The target is a DUF4279 domain-containing protein from Bacteroidota.

Target sequence: MPINIYLQGTFEKVEWLCDEIWDLPTQIDALETWLEKKGKNLEPNKYVADIGFNIRKDASGGGGILNSKSMAMMGAIEMDVYFSEYPSAK

Starting minibinder: MSRRRERLLARELVYFDGRVVLEVELVEVELDDGGYKRVLRVSFPAAPAGARIIFTSRRANIIIVIYSDGRARIVRFPFDDRRRRRRR

Folding the sequences together gives this model.
């Protein structure tokens, strides 16, 4: 599941983004948009933004870019980001 | 609620101006079906002024931190599963 935002420890759900999108650059863009619109205004807590993606055969287009403003917003609300690489489905 | 089978494979700290601005952990997590996922866990102990992170999207094993002054730091994690028991 692409992006789950939850509280660590309790796993209380905060947000779910990027339904059926497994492309990491697109997922990072969605997370940054959410941070700008909503996330930056959260009170500090034990947030986790878990980005689930599949291994891609061709990485020639590079990876996603997480910009400094977004990292600052995540740091301010004490959010960690996870990049969860899933194997092919069985 | 604990993940029963998590294995820390690597941990790196990224410094800027004497402060840790990123902490990165590579973890292997067992899935419910007996398979595994690899998780790159990133935290921001200090605000990383003017930095950005570039990930290679094939395997999340390379982080390139580019600072506003143009300096770059490359953090590379080993992902070779055939060498799981080997330590460095």
């Amino acid at each position: 599941m692409p992006i789950n935002i939850y509280l660590q420890g309790t796993f209380e759900k905060v947000e779910w983004l990027c339904d059926e999108i497994w492309d990491l650059p697109t997922q990072i863009d969605a997370l940054e948009t959410w941070l700008e619109k909503k996330g930056k205004n959260l009170e500090p807590n034990k947030y986790v933004a878990d980005i689930g993606f599949n291994i891609r055969k061709d990485a020639s287009g590079g990876g996603g870019i997480l910009n400094s403003k977004s990292m600052a917003m995540m740091g301010a609300i004490e959010m960690d980001v996870y990049f969860s690489e899933y194997p092919s489905a069985k | 609620m604990s993940r029963r089978r998590e294995r820390l494979l690597a941990r790196e700290l990224v410094y800027f101006d004497g402060r840790v601005v990123l902490e990165v952990e590579l973890v292997e997590v067992e899935l419910d079906d007996g398979g595994y996922k690899r998780v790159l866990r990133v935290s921001f102990p200090a605000a990383p002024a003017g930095a950005r992170i570039i990930f290679t999207s094939r395997r999340a094993n390379i982080i390139i931190v580019i600072y506003s002054d143009g300096r770059a730091r490359i953090v590379r994690f080993p992902f070779d599963d055939r060498r799981r028991r080997r330590r460095r």

All structures and binding changes here come from a computer model's assessment of each variant, not from measurement.

## Variant 1

What does A47V + T56V do? In the binder, loop residue A47 has no stable contact, and T56 on strand 4 grazes target G63.

Result: Predicted affinity falls, so the starting design remains the current lead. V47 meets target S68 and M71, but binder R38 loses its backbone bond to target E85, which may outweigh that gain.

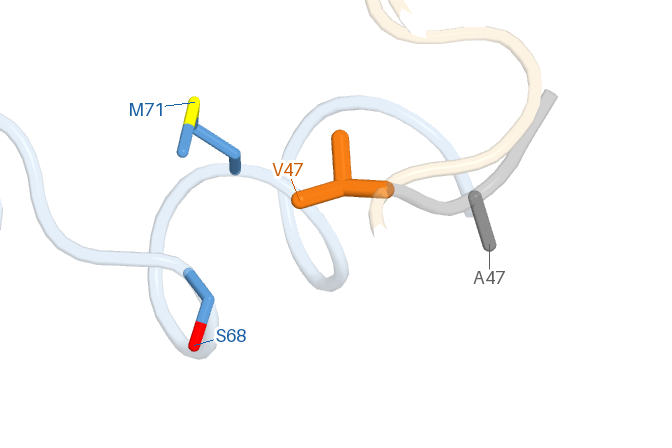
A47V near target S68 and M71, with the old side chain gray, the new one orange and target residues blue. Dashes in these pictures mark polar contacts in a single prediction; some don't hold up in repeat predictions, and the text doesn't count them.

## Variant 2

Binder L31 on strand 2 touches target P87, while L40 on strand 3 packs and pairs backbones with target F83. How does L31S + L40K fare?

Result: It scores level with the current lead and is dropped. S31 brushes target F11. K40 keeps the pairing and forms a salt bridge to target E85, perhaps offsetting lost packing.

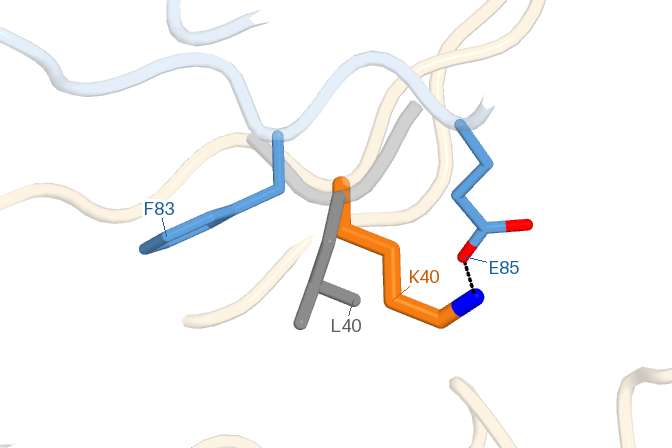
L40K beside target F83 and E85.

## Variant 3

What if V42I + A60L enlarges two nonpolar side chains? V42 on strand 3 touches target V81 and F83; loop residue A60 touches target F53 and bonds to E85 through its backbone.

Result: Predicted affinity rises, and this becomes the current lead. I42 keeps its partners, L60 also reaches target F83, and binder R38 gains a salt bridge to target E85. Fuller hydrophobic packing may help, though neither mutation is tested alone.

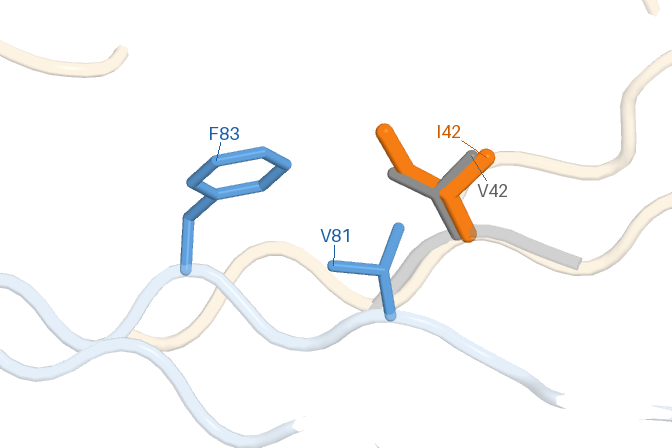
V42I beside target V81 and F83.

## Variant 4

Binder I42 rests on target V81 and F83, and I53 on strand 4 rests on target L66 and M71. What follows from I42L + I53S?

Result: The variant scores far below the current lead, and the model cannot place it reliably. Serine removes hydrophobic bulk and leucine changes the branching, so either could be responsible.

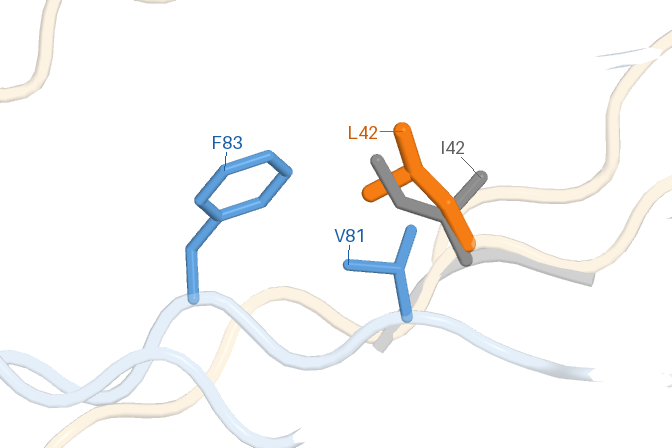
I42L with target V81 and F83.

## Variant 5

How does F44E + L60Q affect two binder loops? F44 lies against target M71, M74 and V81, and L60 against target F53 and F83.

Result: Predicted affinity falls sharply, and the binder shifts. E44 makes only a backbone hydrogen bond with target D80, and Q60 has no lasting contact. Polar side chains probably suit these hydrophobic patches poorly.

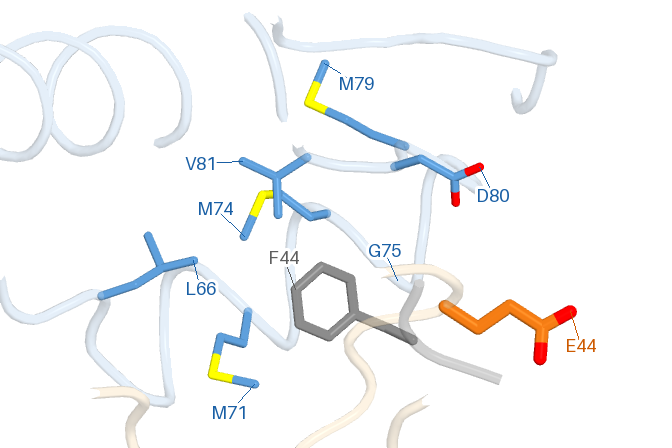
F44E among target M71, M74, D80 and V81.

## Variant 6

What about L40F + F44R, where L40 pairs with the backbone of target F83 and F44 covers target M71, M74 and V81?

Result: A much weaker binder is expected. F40 keeps the pairing, but R44 only skims target D80. Losing the aromatic packing is a likely cause, although F40 may contribute.

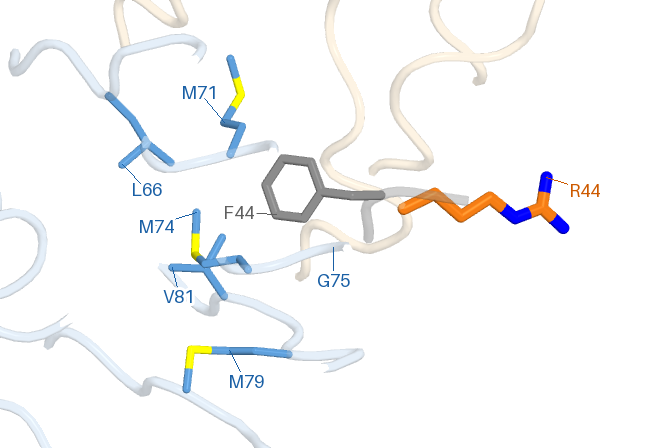
F44R near target M71, M74 and V81.

## Variant 7

Binder loop residue A51 pairs with the backbone of target S68, while I53 contacts target L66 and M71. How does A51Y + I53L compare?

Result: It scores below the current lead. Both positions keep their contacts, and binder R59 leaves target I55. These small differences do not clearly explain the decline.

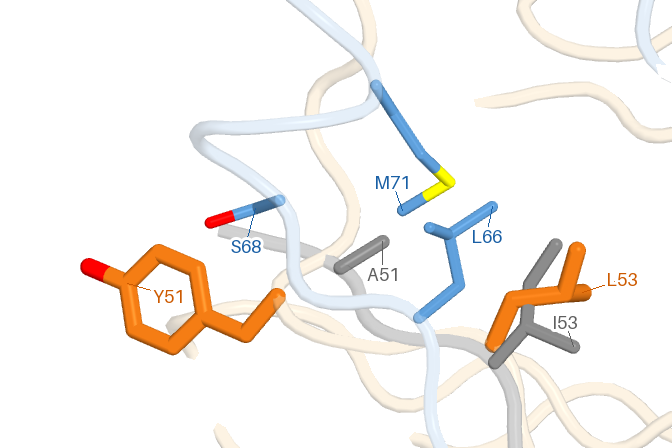
I53L and A51Y beside target L66, S68 and M71.

## Variant 8

What does R38K + L40F do to strand 3? R38 holds target E85 by backbone pairing and a salt bridge, and L40 pairs with target F83.

Result: Predicted affinity falls steeply. F40 stays paired, but K38 disengages and the binder moves. Lysine's positive charge may not be enough to replace arginine, or the bulky ring may displace the strand.

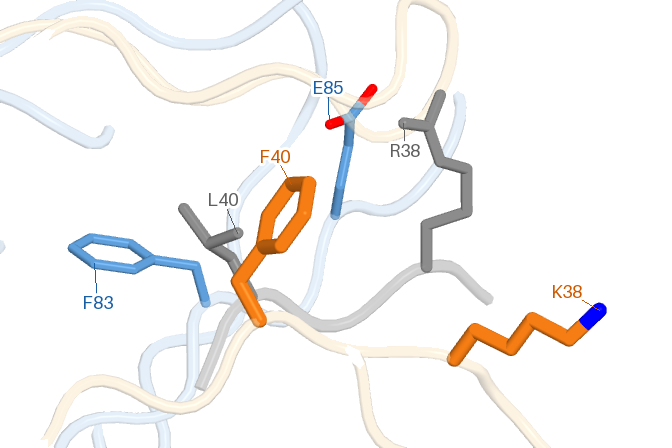
L40F and R38K with target F83 and E85.

## Variant 9

In a binder loop, R58 touches target A59, while R59 touches target I55 and forms a salt bridge with E85. What comes of R58Y + R59L?

Result: This is expected to be a weaker binder. Y58 makes only glancing contacts, and L59 has a backbone hydrogen bond with target E85. That glutamate loses its salt bridges to binder R38 and R59, a plausible cost.

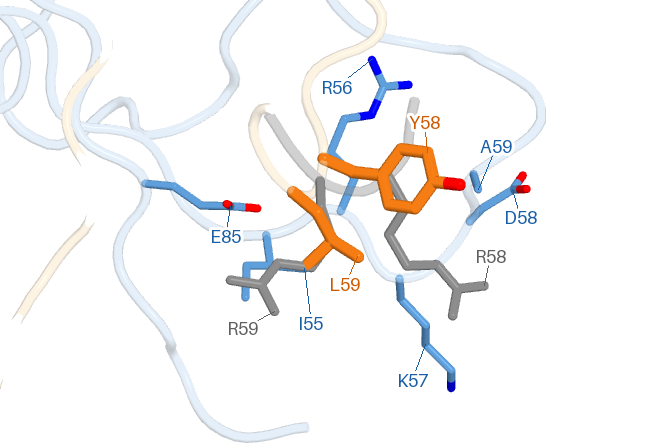
R58Y and R59L near target I55, A59 and E85.

## Variant 10

How does R52L + L60R fare, given that R52 on strand 4 touches target I65 and L60 covers target F53 and F83?

Result: Predicted affinity falls. L52 takes over binder I53's place at target L66 and M71, suggesting that the strand slips. R60 finds no stable partner, so lost packing on the aromatic rings may also matter.

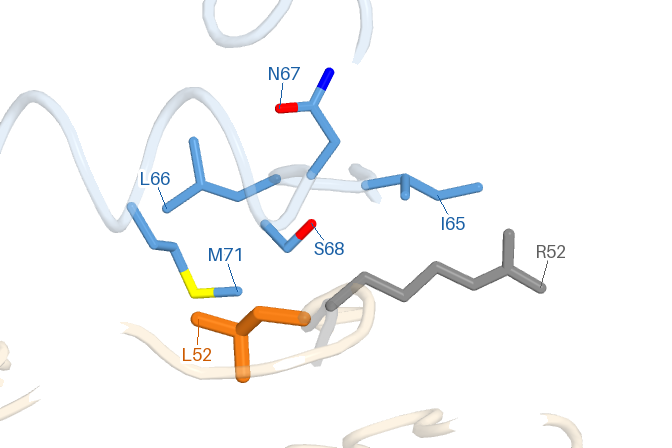
R52L near target I65, L66 and M71.

## Variant 11

On strand 4, R52 leans on target I65 and T56 lightly touches target G63. What happens with R52E + T56V?

Result: The variant scores above the current lead and replaces it. E52 pairs with target S68, while V56 pairs with target G64 and packs against F83. The strand apparently slides by one residue, bringing binder I54 onto target L66 and binder I53 onto target I65. This alignment may explain the gain; T56V brings no net benefit when combined with A47V in variant 1.

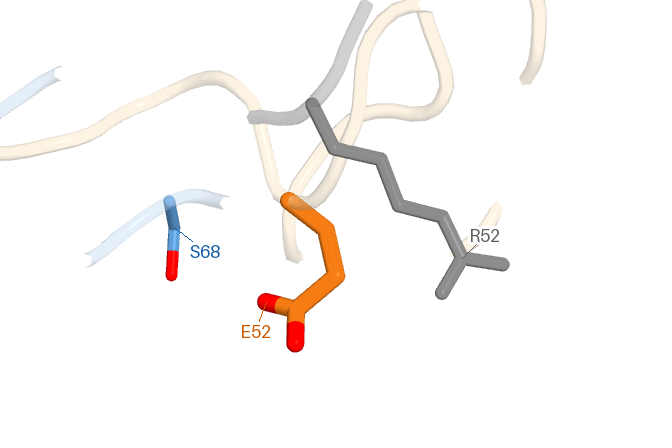
R52E beside target S68, with the old binder laid onto the new pose.

## Variant 12

What is the effect of R38E + F55L? R38 pairs with target E85, and F55 on strand 4 now lies over target G62, G63 and I65.

Result: It scores far below the current lead. L55 pairs with target G63 and G64 and touches F83, suggesting another strand shift. E38 loses its bond to target E85, possibly through repulsion between like charges.

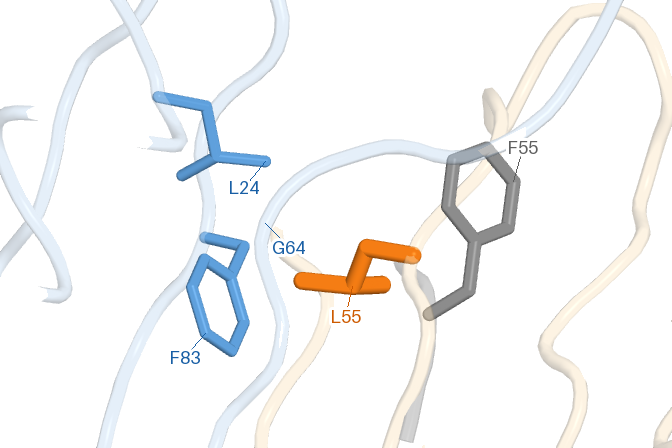
F55L near target L24, G64 and F83, with the old binder overlaid on the new pose.

## Variant 13

Binder L40 pairs with target F83, and L60 nestles against target F53, F83 and E85. Where does L40D + L60Q leave the design?

Result: A far weaker binder is expected, with no dependable placement on the target. Both mutations put polar groups near target F83, and aspartate might also repel target E85.

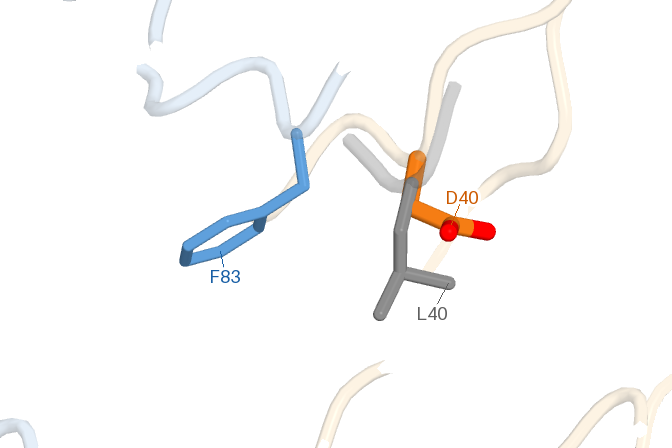
L40D with target F83.

## Variant 14

What does F44Y + E52K change? F44 sits on target M71, M74 and V81, and E52 pairs with target S68.

Result: Predicted affinity falls a long way. Y44 keeps the same partners, but K52 moves to target N67, and binder I53 replaces I54 opposite target L66. The charge reversal may undo the newer strand alignment, though the added hydroxyl could also carry a cost.

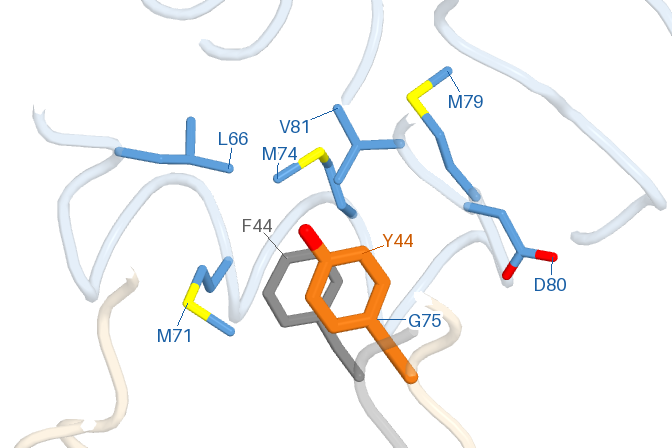
F44Y among target M71, M74 and V81.

## Variant 15

Binder F44 covers target M71, M74 and V81, while R58 now touches target F53 and pairs with G62. How does F44V + R58H score?

Result: It lands far below the current lead. V44 only brushes target G75, M79 and D80, and is probably too small for the patch. H58 hydrogen-bonds to target E85, while binder L60 leaves target F53 and F83.

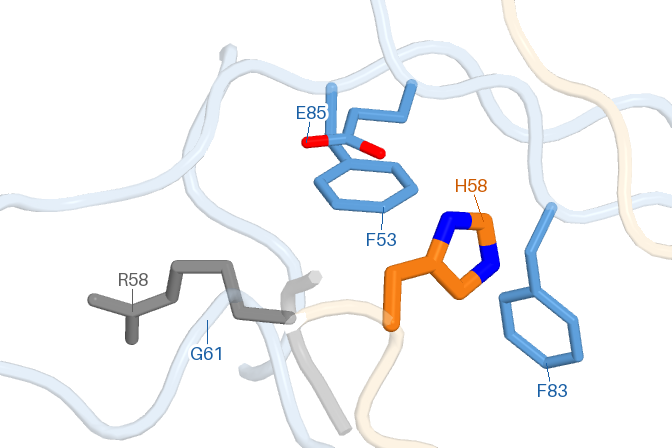
R58H near target F53, F83 and E85, with the old binder superposed on the new pose.

## Variant 16

What about V39Q + F44R? V39 on strand 3 touches target Y82 and S84, and F44 contacts target M71, M74 and V81.

Result: Predicted affinity falls heavily. Q39 keeps its partners and adds a hydrogen bond to target S84, but R44 has only a backbone bond with target D80. As in variant 6, losing the ring's packing is the likely problem.

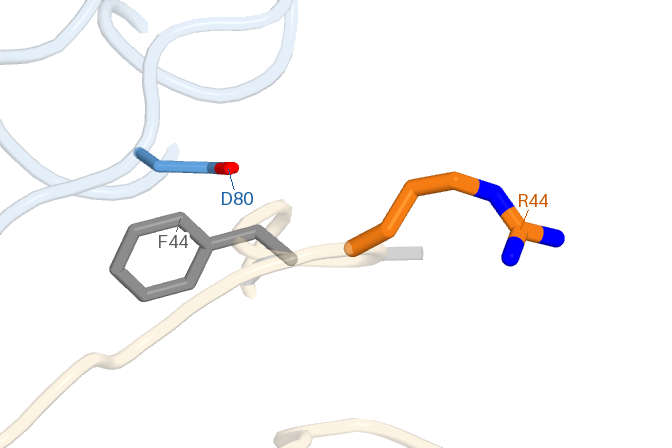
F44R beside target D80, with the old binder laid onto the new pose.

## Variant 17

Binder R38 pairs with target E85, and R58 contacts target F53 and G62. What does R38G + R58Q bring?

Result: The variant is expected to be a much weaker binder, and it sits differently. Q58 turns to target E85, while G38 merely grazes target F83 and S84. Glycine's flexibility may loosen the pairing of strand 3.

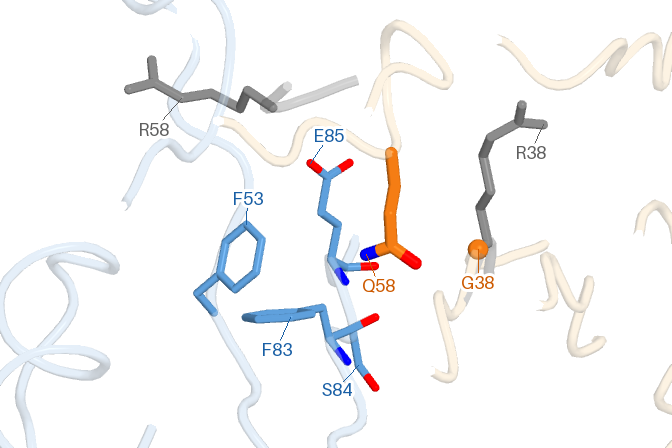
R58Q and R38G near target F53, F83, S84 and E85, with the old binder overlaid on the new pose.

## Variant 18

How does I53Q + R58D fare? I53 rests on target I65, while R58 touches target F53 and pairs with G62.

Result: Predicted affinity rises, making this the current lead. Q53 still touches target I65, and D58 stays paired with target G62 but lacks the contact with target F53. With binder I54 covering target L66, position 53 can probably afford to be polar, but the contacts do not explain the gain itself.

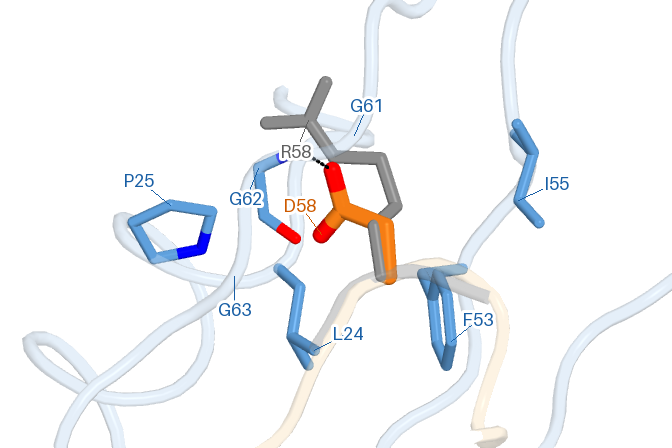
R58D near target F53, G62 and G63.

## What does this target want from a binder?

The best design is variant 18, which carries V42I + R52E + I53Q + T56V + R58D + A60L and scores far above the start, with a confidently predicted interface.

Final sequence: MSRRRERLLARELVYFDGRVVLEVELVEVELDDGGYKRVLRISFPAAPAGAEQIFVSDRLNIIIVIYSDGRARIVRFPFDDRRRRRRR

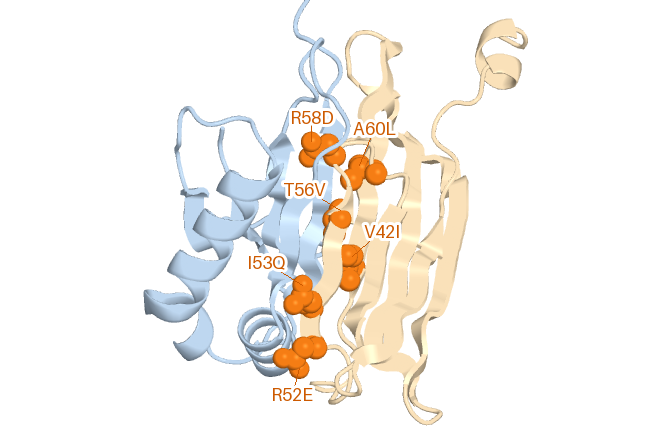
The final complex, with the target pale blue, the binder pale orange and side chains that differ from the start as orange spheres.

The predictions favor two binder strands that pair backbones with the target. On strand 3, R38, L40 and I42 pair with target E85, F83 and V81. On strand 4 and the following loop, E52, I54, V56 and D58 pair with target S68, L66, G64 and G62.

They also favor hydrophobic side chains around this frame: binder F44 on target M71, M74 and V81, binder I54 on target L66 and M71, and binder I42, V56 and L60 around target F83. In the final alignment, the binder accommodates acidic residues at 52 and 58 and glutamine at 53.

The predictions argue against replacing binder F44 or R38, putting polar or charged residues at 60, or reversing the charge at 52. Since every variant carries two mutations, these preferences for individual positions remain inferences.